Designing a small binder against a Lysobacter DUF4189 protein

A phenylalanine on a β-strand is the most distinctive residue of this site on the DUF4189 domain-containing protein from Lysobacter. A helix lies to one side of the strand, and an acidic loop lies nearby. All structures and outcomes described here were predicted by a structural model and remain unverified by experiment.

Target sequence: MKKVVLLLAVLVALPTGPSKAEGGCPPGQIPYSGTSLGSCGPIQGVSTPASPGPSWASRWGAIATDDAGAFGIVAEVDSKSAAKAQALKECRDRSTKNKCRLSFAYKNQCAVVVASRTASFSESAATLEEALENANQVCRKSSESECWIYYSGCSLPVRVR

Starting binder, 63 residues: QDKNKIEKEKITKYPYGDGEYIYYYRFIYDKKTNTLEVYKRLYEKEGNSYTLIDKEEYEYDLN

The binder presented four strands, the fourth pairing through its backbone with the target's Ser120 and Ser122, on either side of that phenylalanine, Phe121. Each variant made one replacement in the binder and was compared with the baseline, the best design up to that point.

The first variant had tyrosine in place of Glu56, a fourth-strand residue with no steady target contact. The predicted effect was strongly negative. The model could no longer place the binder with confidence, a result the old contacts did not explain.

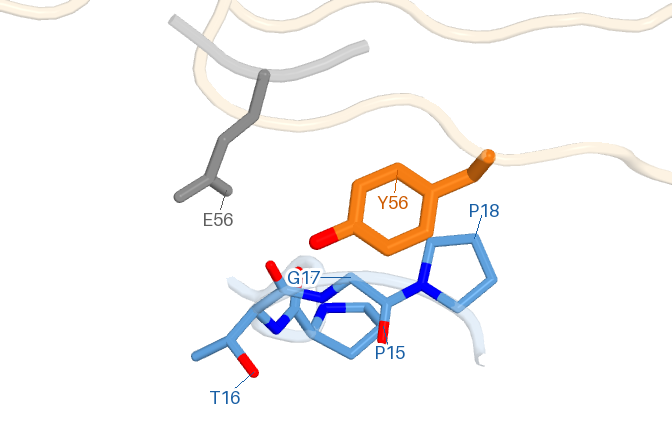
Tyrosine in place of Glu56, laid onto the baseline pose with target residues Pro15 to Pro18; the old side chain is gray, the new one orange and the target blue. Dashes in these pictures mark polar contacts in a single prediction; the discussion ignores those that don't recur across predictions.

Glutamine was tried in place of Leu52, which paired with the backbone of the target's Ser122 and rested against Glu123. This was predicted to weaken binding. Both contacts survived, so the cost may have come from putting a polar side chain where a hydrophobic one covered the paired strands.

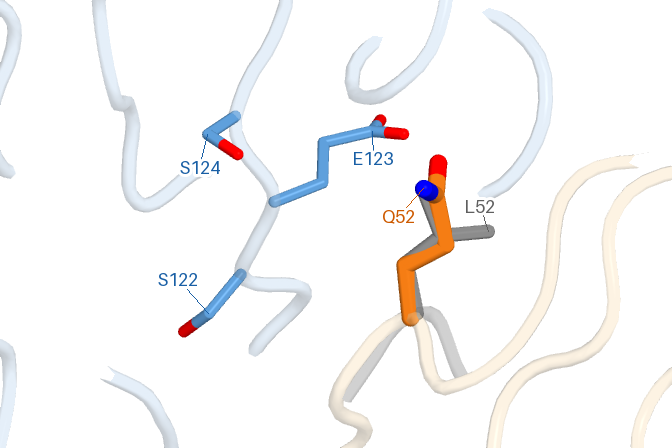
Glutamine in place of Leu52, with target residues Ser122, Glu123 and Ser124.

On the third strand, phenylalanine went in place of Glu46, which lay against the target's Asp67 and Arg101, close to the aspartate's negative charge. The variant came out ahead in the prediction and became the baseline. The pose shifted, and the ring touched Thr65 and Asp66 as well as both earlier partners. Relief of charge repulsion and broader packing probably both contributed.

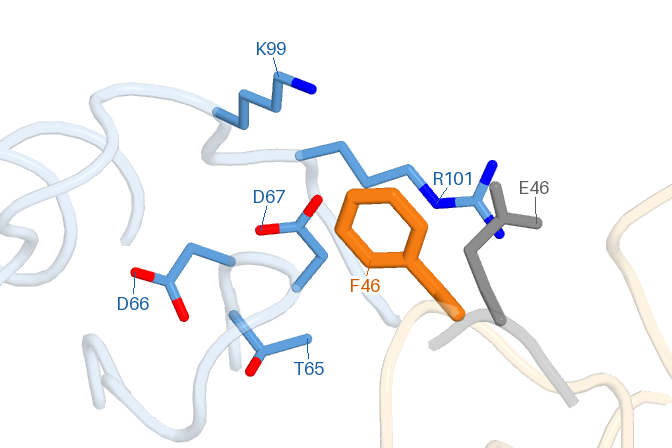
Phenylalanine in place of Glu46, with target residues Thr65, Asp66, Asp67 and Arg101.

Another variant put threonine in place of Glu44, which only grazed the target's Arg101. It was predicted to be very harmful. Threonine made no steady contact, the pose moved, and the binder lost the packing of Ile22 and Tyr43 on Phe121 and of Phe46 on Arg101. The glutamate may have helped orient the binder through attraction to the arginine.

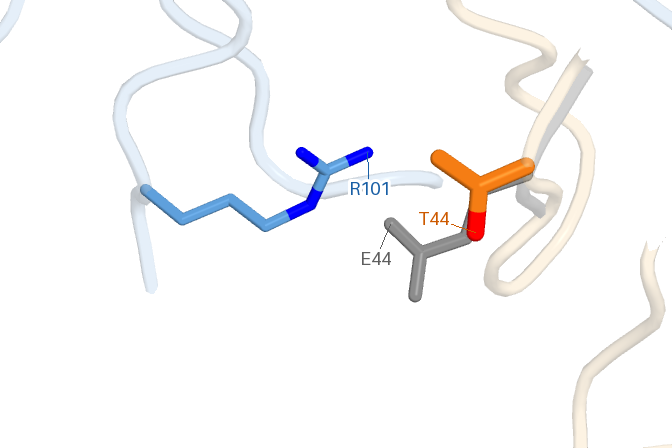
Threonine in place of Glu44, with the target's Arg101.

Serine in place of Glu44 changed the same light contact with the target's Arg101. This variant fell behind in the prediction, though less steeply. Serine also had no steady partner, and the binder's Ile22 left Phe121 while its Ser49 lost a hydrogen bond to Ser120. Both results suggested that the glutamate's charge or length mattered.

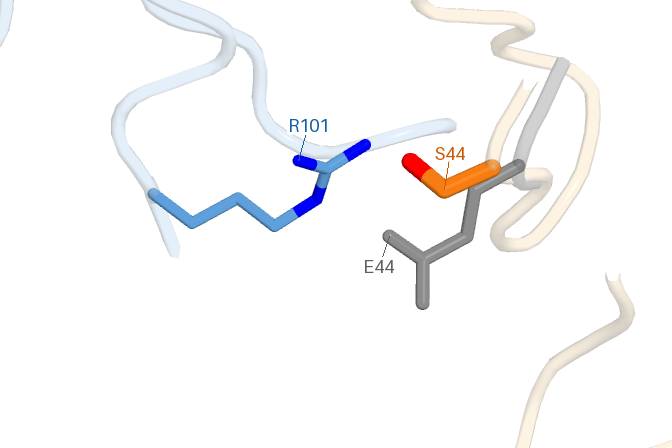
Serine in place of Glu44, with the target's Arg101.

Leucine was placed on the second strand in place of Ile22, which sat against the target's Phe121. The replacement was predicted to strengthen binding and joined Phe46 in the baseline. Leucine kept the contact, and the binder's Ile11 gained one with the target's Ser142. Branching farther from the backbone may have let a side chain of the same size fit the ring better.

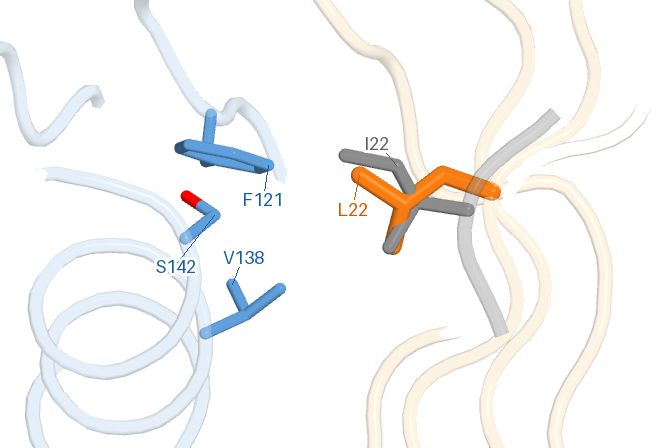
Leucine in place of Ile22, with target residues Phe121, Val138 and Ser142.

Methionine was tried in place of Tyr43, a third-strand residue that touched the target's Phe121, Glu123 and Val138 and hydrogen-bonded to Glu123. The variant came out far behind in the prediction. Methionine reached the same residues without the hydrogen bond, and the pose shifted. The binder's Leu22 moved from Phe121 to Val138, and its Glu9 left Lys141. New bonds from its Tyr24 to Gln137 and Arg41 to Glu123 did not compensate, suggesting that tyrosine's rigid ring and hydroxyl set the binder's position.

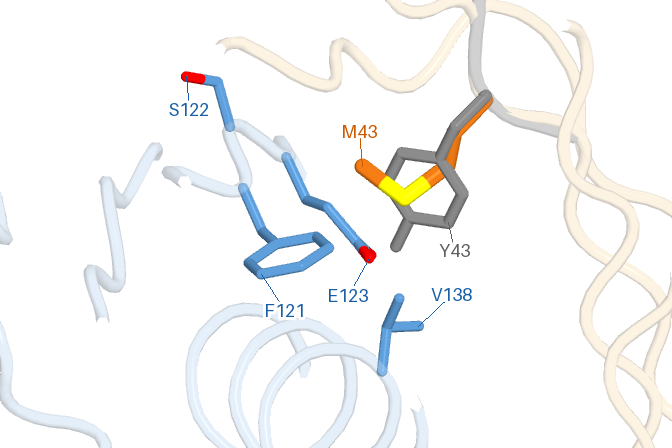
Methionine in place of Tyr43, with the old binder laid onto the new pose and target residues Phe121, Glu123 and Val138.

Phenylalanine in place of Tyr24 removed a hydroxyl from a second-strand ring lying on Gln137 and Val138 of the target's helix. The predicted effect was neutral, and tyrosine stayed. The new ring kept both contacts and added Lys141, so the hydroxyl seemed dispensable.

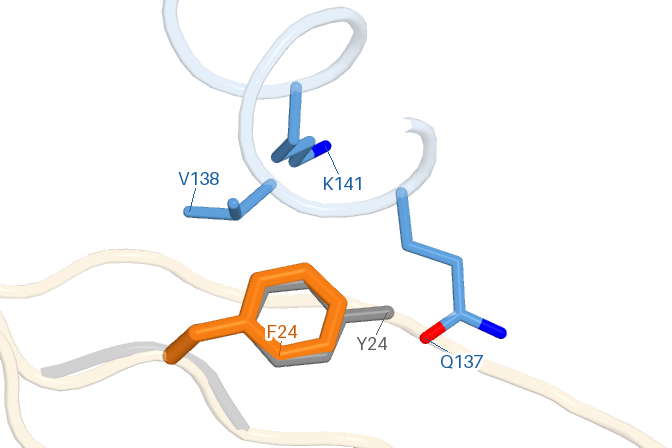
Phenylalanine in place of Tyr24, with target residues Gln137, Val138 and Lys141.

On the fourth strand, phenylalanine went in place of Thr51, which hydrogen-bonded to the target's Ser103 and touched both it and Phe104. This was predicted to be harmless but brought no gain, and it was not kept. The ring met the same residues, its larger surface perhaps offsetting the lost hydrogen bond.

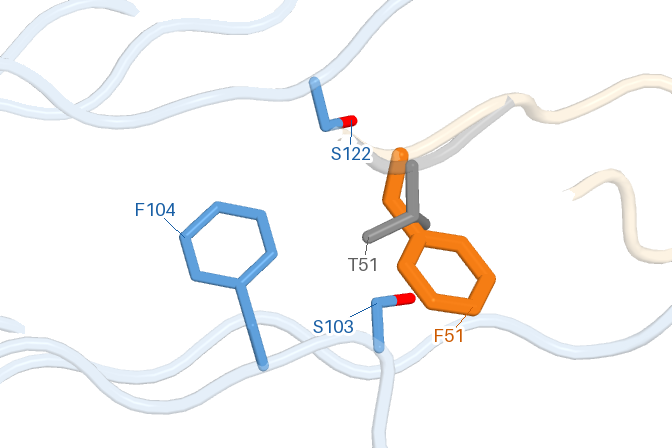
Phenylalanine in place of Thr51, with target residues Ser103 and Phe104.

Valine in place of Ile11 shortened a first-strand side chain resting on the target's Lys141 and Ser142. The prediction was essentially unchanged, and isoleucine remained. Valine reached both partners, so the extra carbon apparently added little.

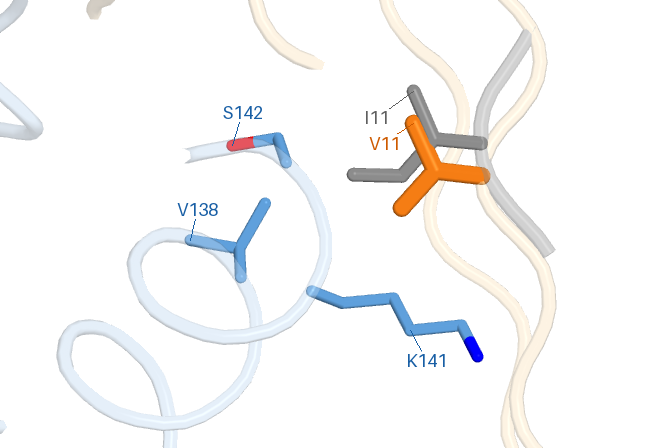
Valine in place of Ile11, with target residues Lys141 and Ser142.

Aspartate was put in place of Tyr58, a fourth-strand residue without a steady partner on the target. The variant came out level in the prediction and was set aside. Aspartate found no partner either, consistent with a position outside the interface.

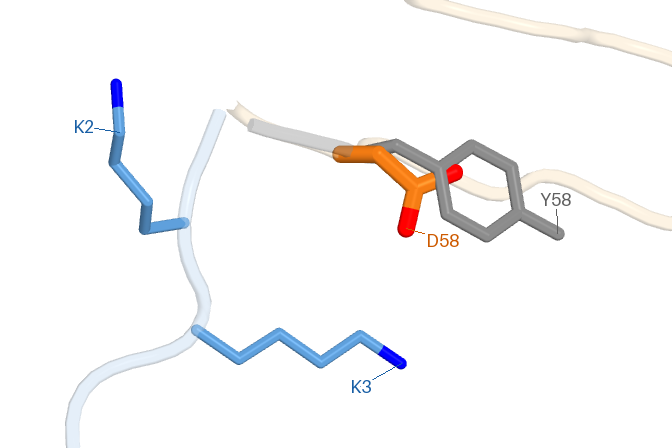
Aspartate in place of Tyr58, with target residues Lys2 and Lys3.

Lysine was tried in place of Arg41, which reached from the third strand to hydrogen-bond with the target's Gln137 and with both the backbone and side chain of Asn134. The predicted effect was negative. Lysine kept the backbone bond and formed a salt bridge with Glu123, but lost the other bonds. Arginine's broad guanidinium group probably served several helix partners at once in a way that a single amine could not.

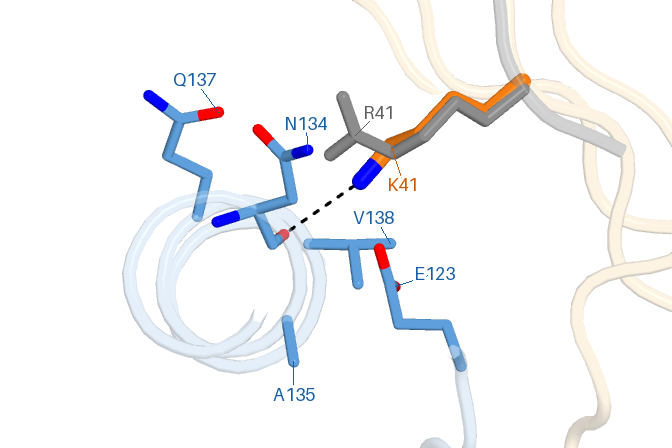
Lysine in place of Arg41, with target residues Glu123, Asn134 and Gln137.

Aspartate in place of Lys10 reversed a first-strand charge that just brushed the target's Lys141. Predicted binding stayed about the same, as did the baseline. The contact remained marginal, probably too slight for the favorable charge to matter.

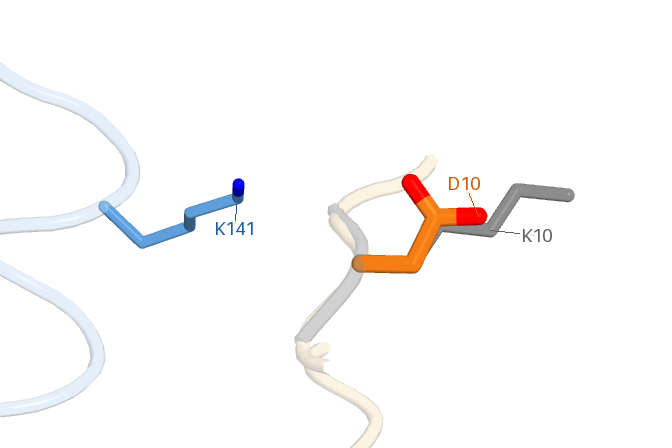
Aspartate in place of Lys10, with the target's Lys141.

Lysine went in place of Tyr43, the ring spanning the target's Phe121, Glu123 and Val138. It was predicted to weaken binding greatly, and no reliable pose emerged. Although lysine could in principle pair with Glu123, it lacked the ring and hydroxyl, as methionine had, and its charge probably suited the hydrophobic neighbors poorly.

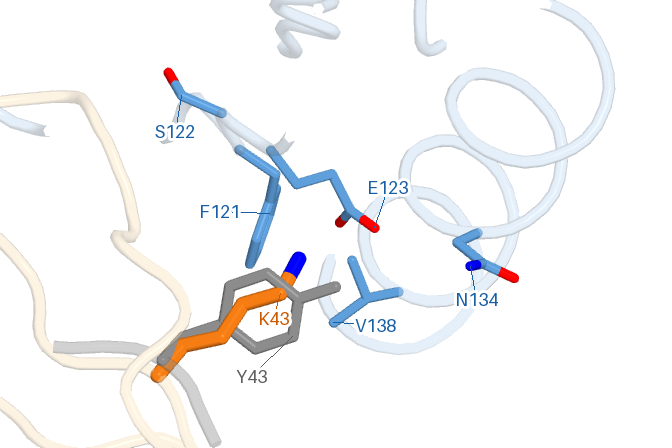
Lysine in place of Tyr43, laid onto the baseline pose with target residues Phe121, Glu123 and Val138.

Tryptophan in place of Leu22 enlarged the side chain against the target's Phe121. The predicted effect was strongly negative. Tryptophan touched Ser142 instead, while the binder's Tyr24 picked up Lys141 and its Asn48 picked up Thr118. The indole was probably too bulky for the space beside Phe121.

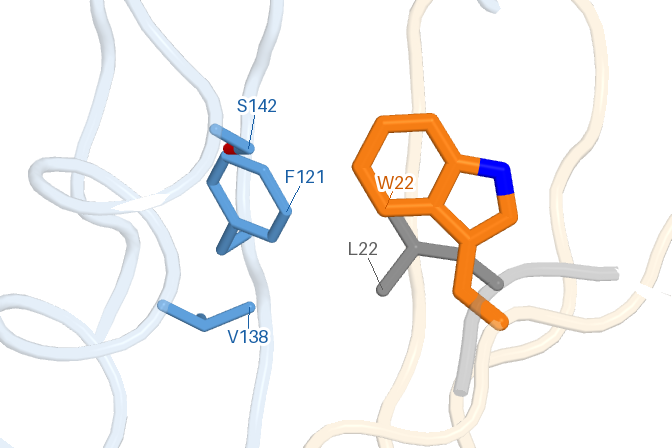
Tryptophan in place of Leu22, with target residues Phe121, Val138 and Ser142.

Aspartate in place of Leu22 brought a charge to the same contact with the target's Phe121. This was predicted to be very harmful, and the binder's placement became uncertain. Burying a carboxylate against an aromatic ring was likely costly.

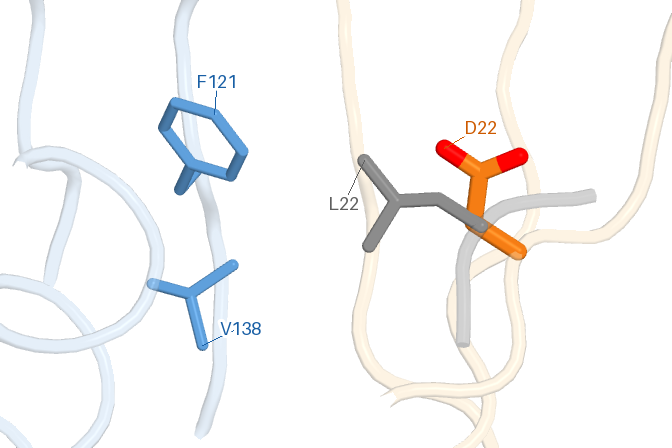
Aspartate in place of Leu22, with target residues Phe121 and Val138.

In the loop before the fourth strand, serine went in place of Asn48, whose backbone hydrogen-bonded to that of the target's Ser120. The variant fell far behind in the prediction, with no dependable pose. A backbone contact alone did not explain this, but asparagine readily adopts tight-turn conformations and may have shaped the loop for strand pairing.

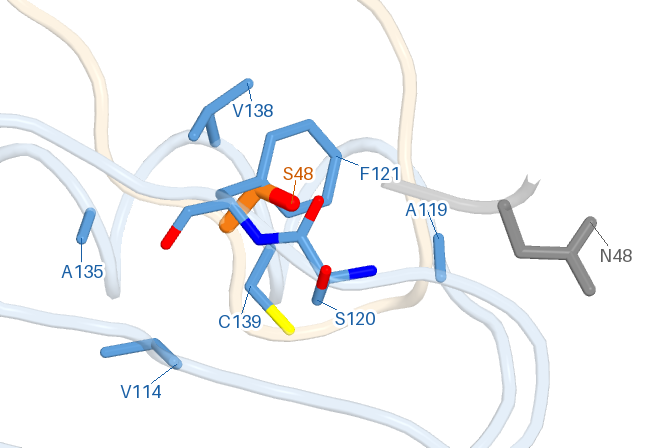
Serine in place of Asn48, laid onto the baseline pose with target residues including Ala119, Ser120 and Phe121.

Glutamine was tried in place of Tyr58, which had no lasting contact with the target. The predicted effect was negligible, and tyrosine was retained. Like aspartate, glutamine stayed clear of the interface.

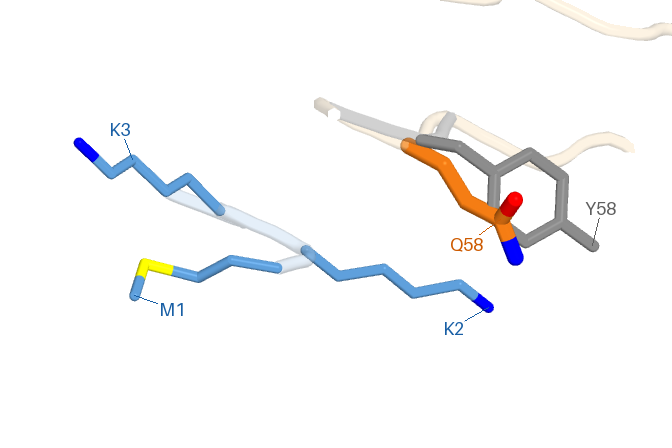
Glutamine in place of Tyr58, with target residues Met1, Lys2 and Lys3.

The best design carried phenylalanine in place of Glu46 and leucine in place of Ile22. It came out far ahead of the starting binder in the prediction, with a confidently modelled interface.

Final binder: QDKNKIEKEKITKYPYGDGEYLYYYRFIYDKKTNTLEVYKRLYEKFGNSYTLIDKEEYEYDLN

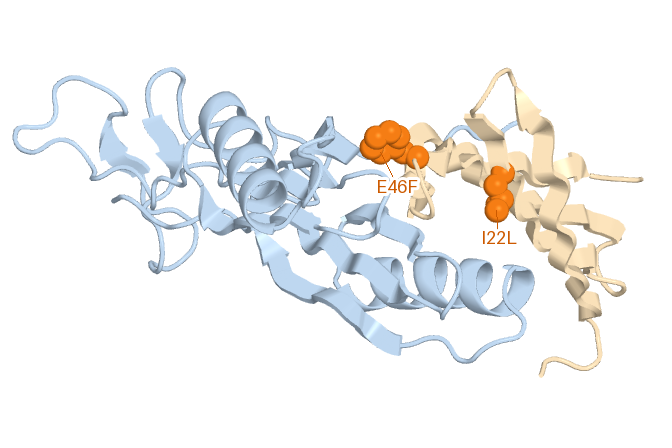
The final complex, with the target pale blue, the binder pale orange and the side chains that differ from the start as orange spheres.

Overall, the predictions favored a binder that paired with the target's strand at Ser120 and Ser122 and covered Phe121. Binder residues Asn48, Tyr50 and Leu52 made the pairing, with asparagine preferred over serine at 48 and leucine over glutamine at 52; Tyr50 was never varied. Position 22 did best with a medium aliphatic side chain, leucine, and position 43 with tyrosine, which joined hydrophobic packing to a hydrogen bond with the target's Glu123. Arginine at 41 suited the polar groups of the helix, and phenylalanine at 46 suited the acidic loop. Binder positions 10, 11, 24, 51 and 58 tolerated the replacements tried. The predictions argued against an acid next to the target's Asp67 and, in the binder, against bulk or charge at 22, flexible chains at 43, small polar residues at 44 and tyrosine at 56.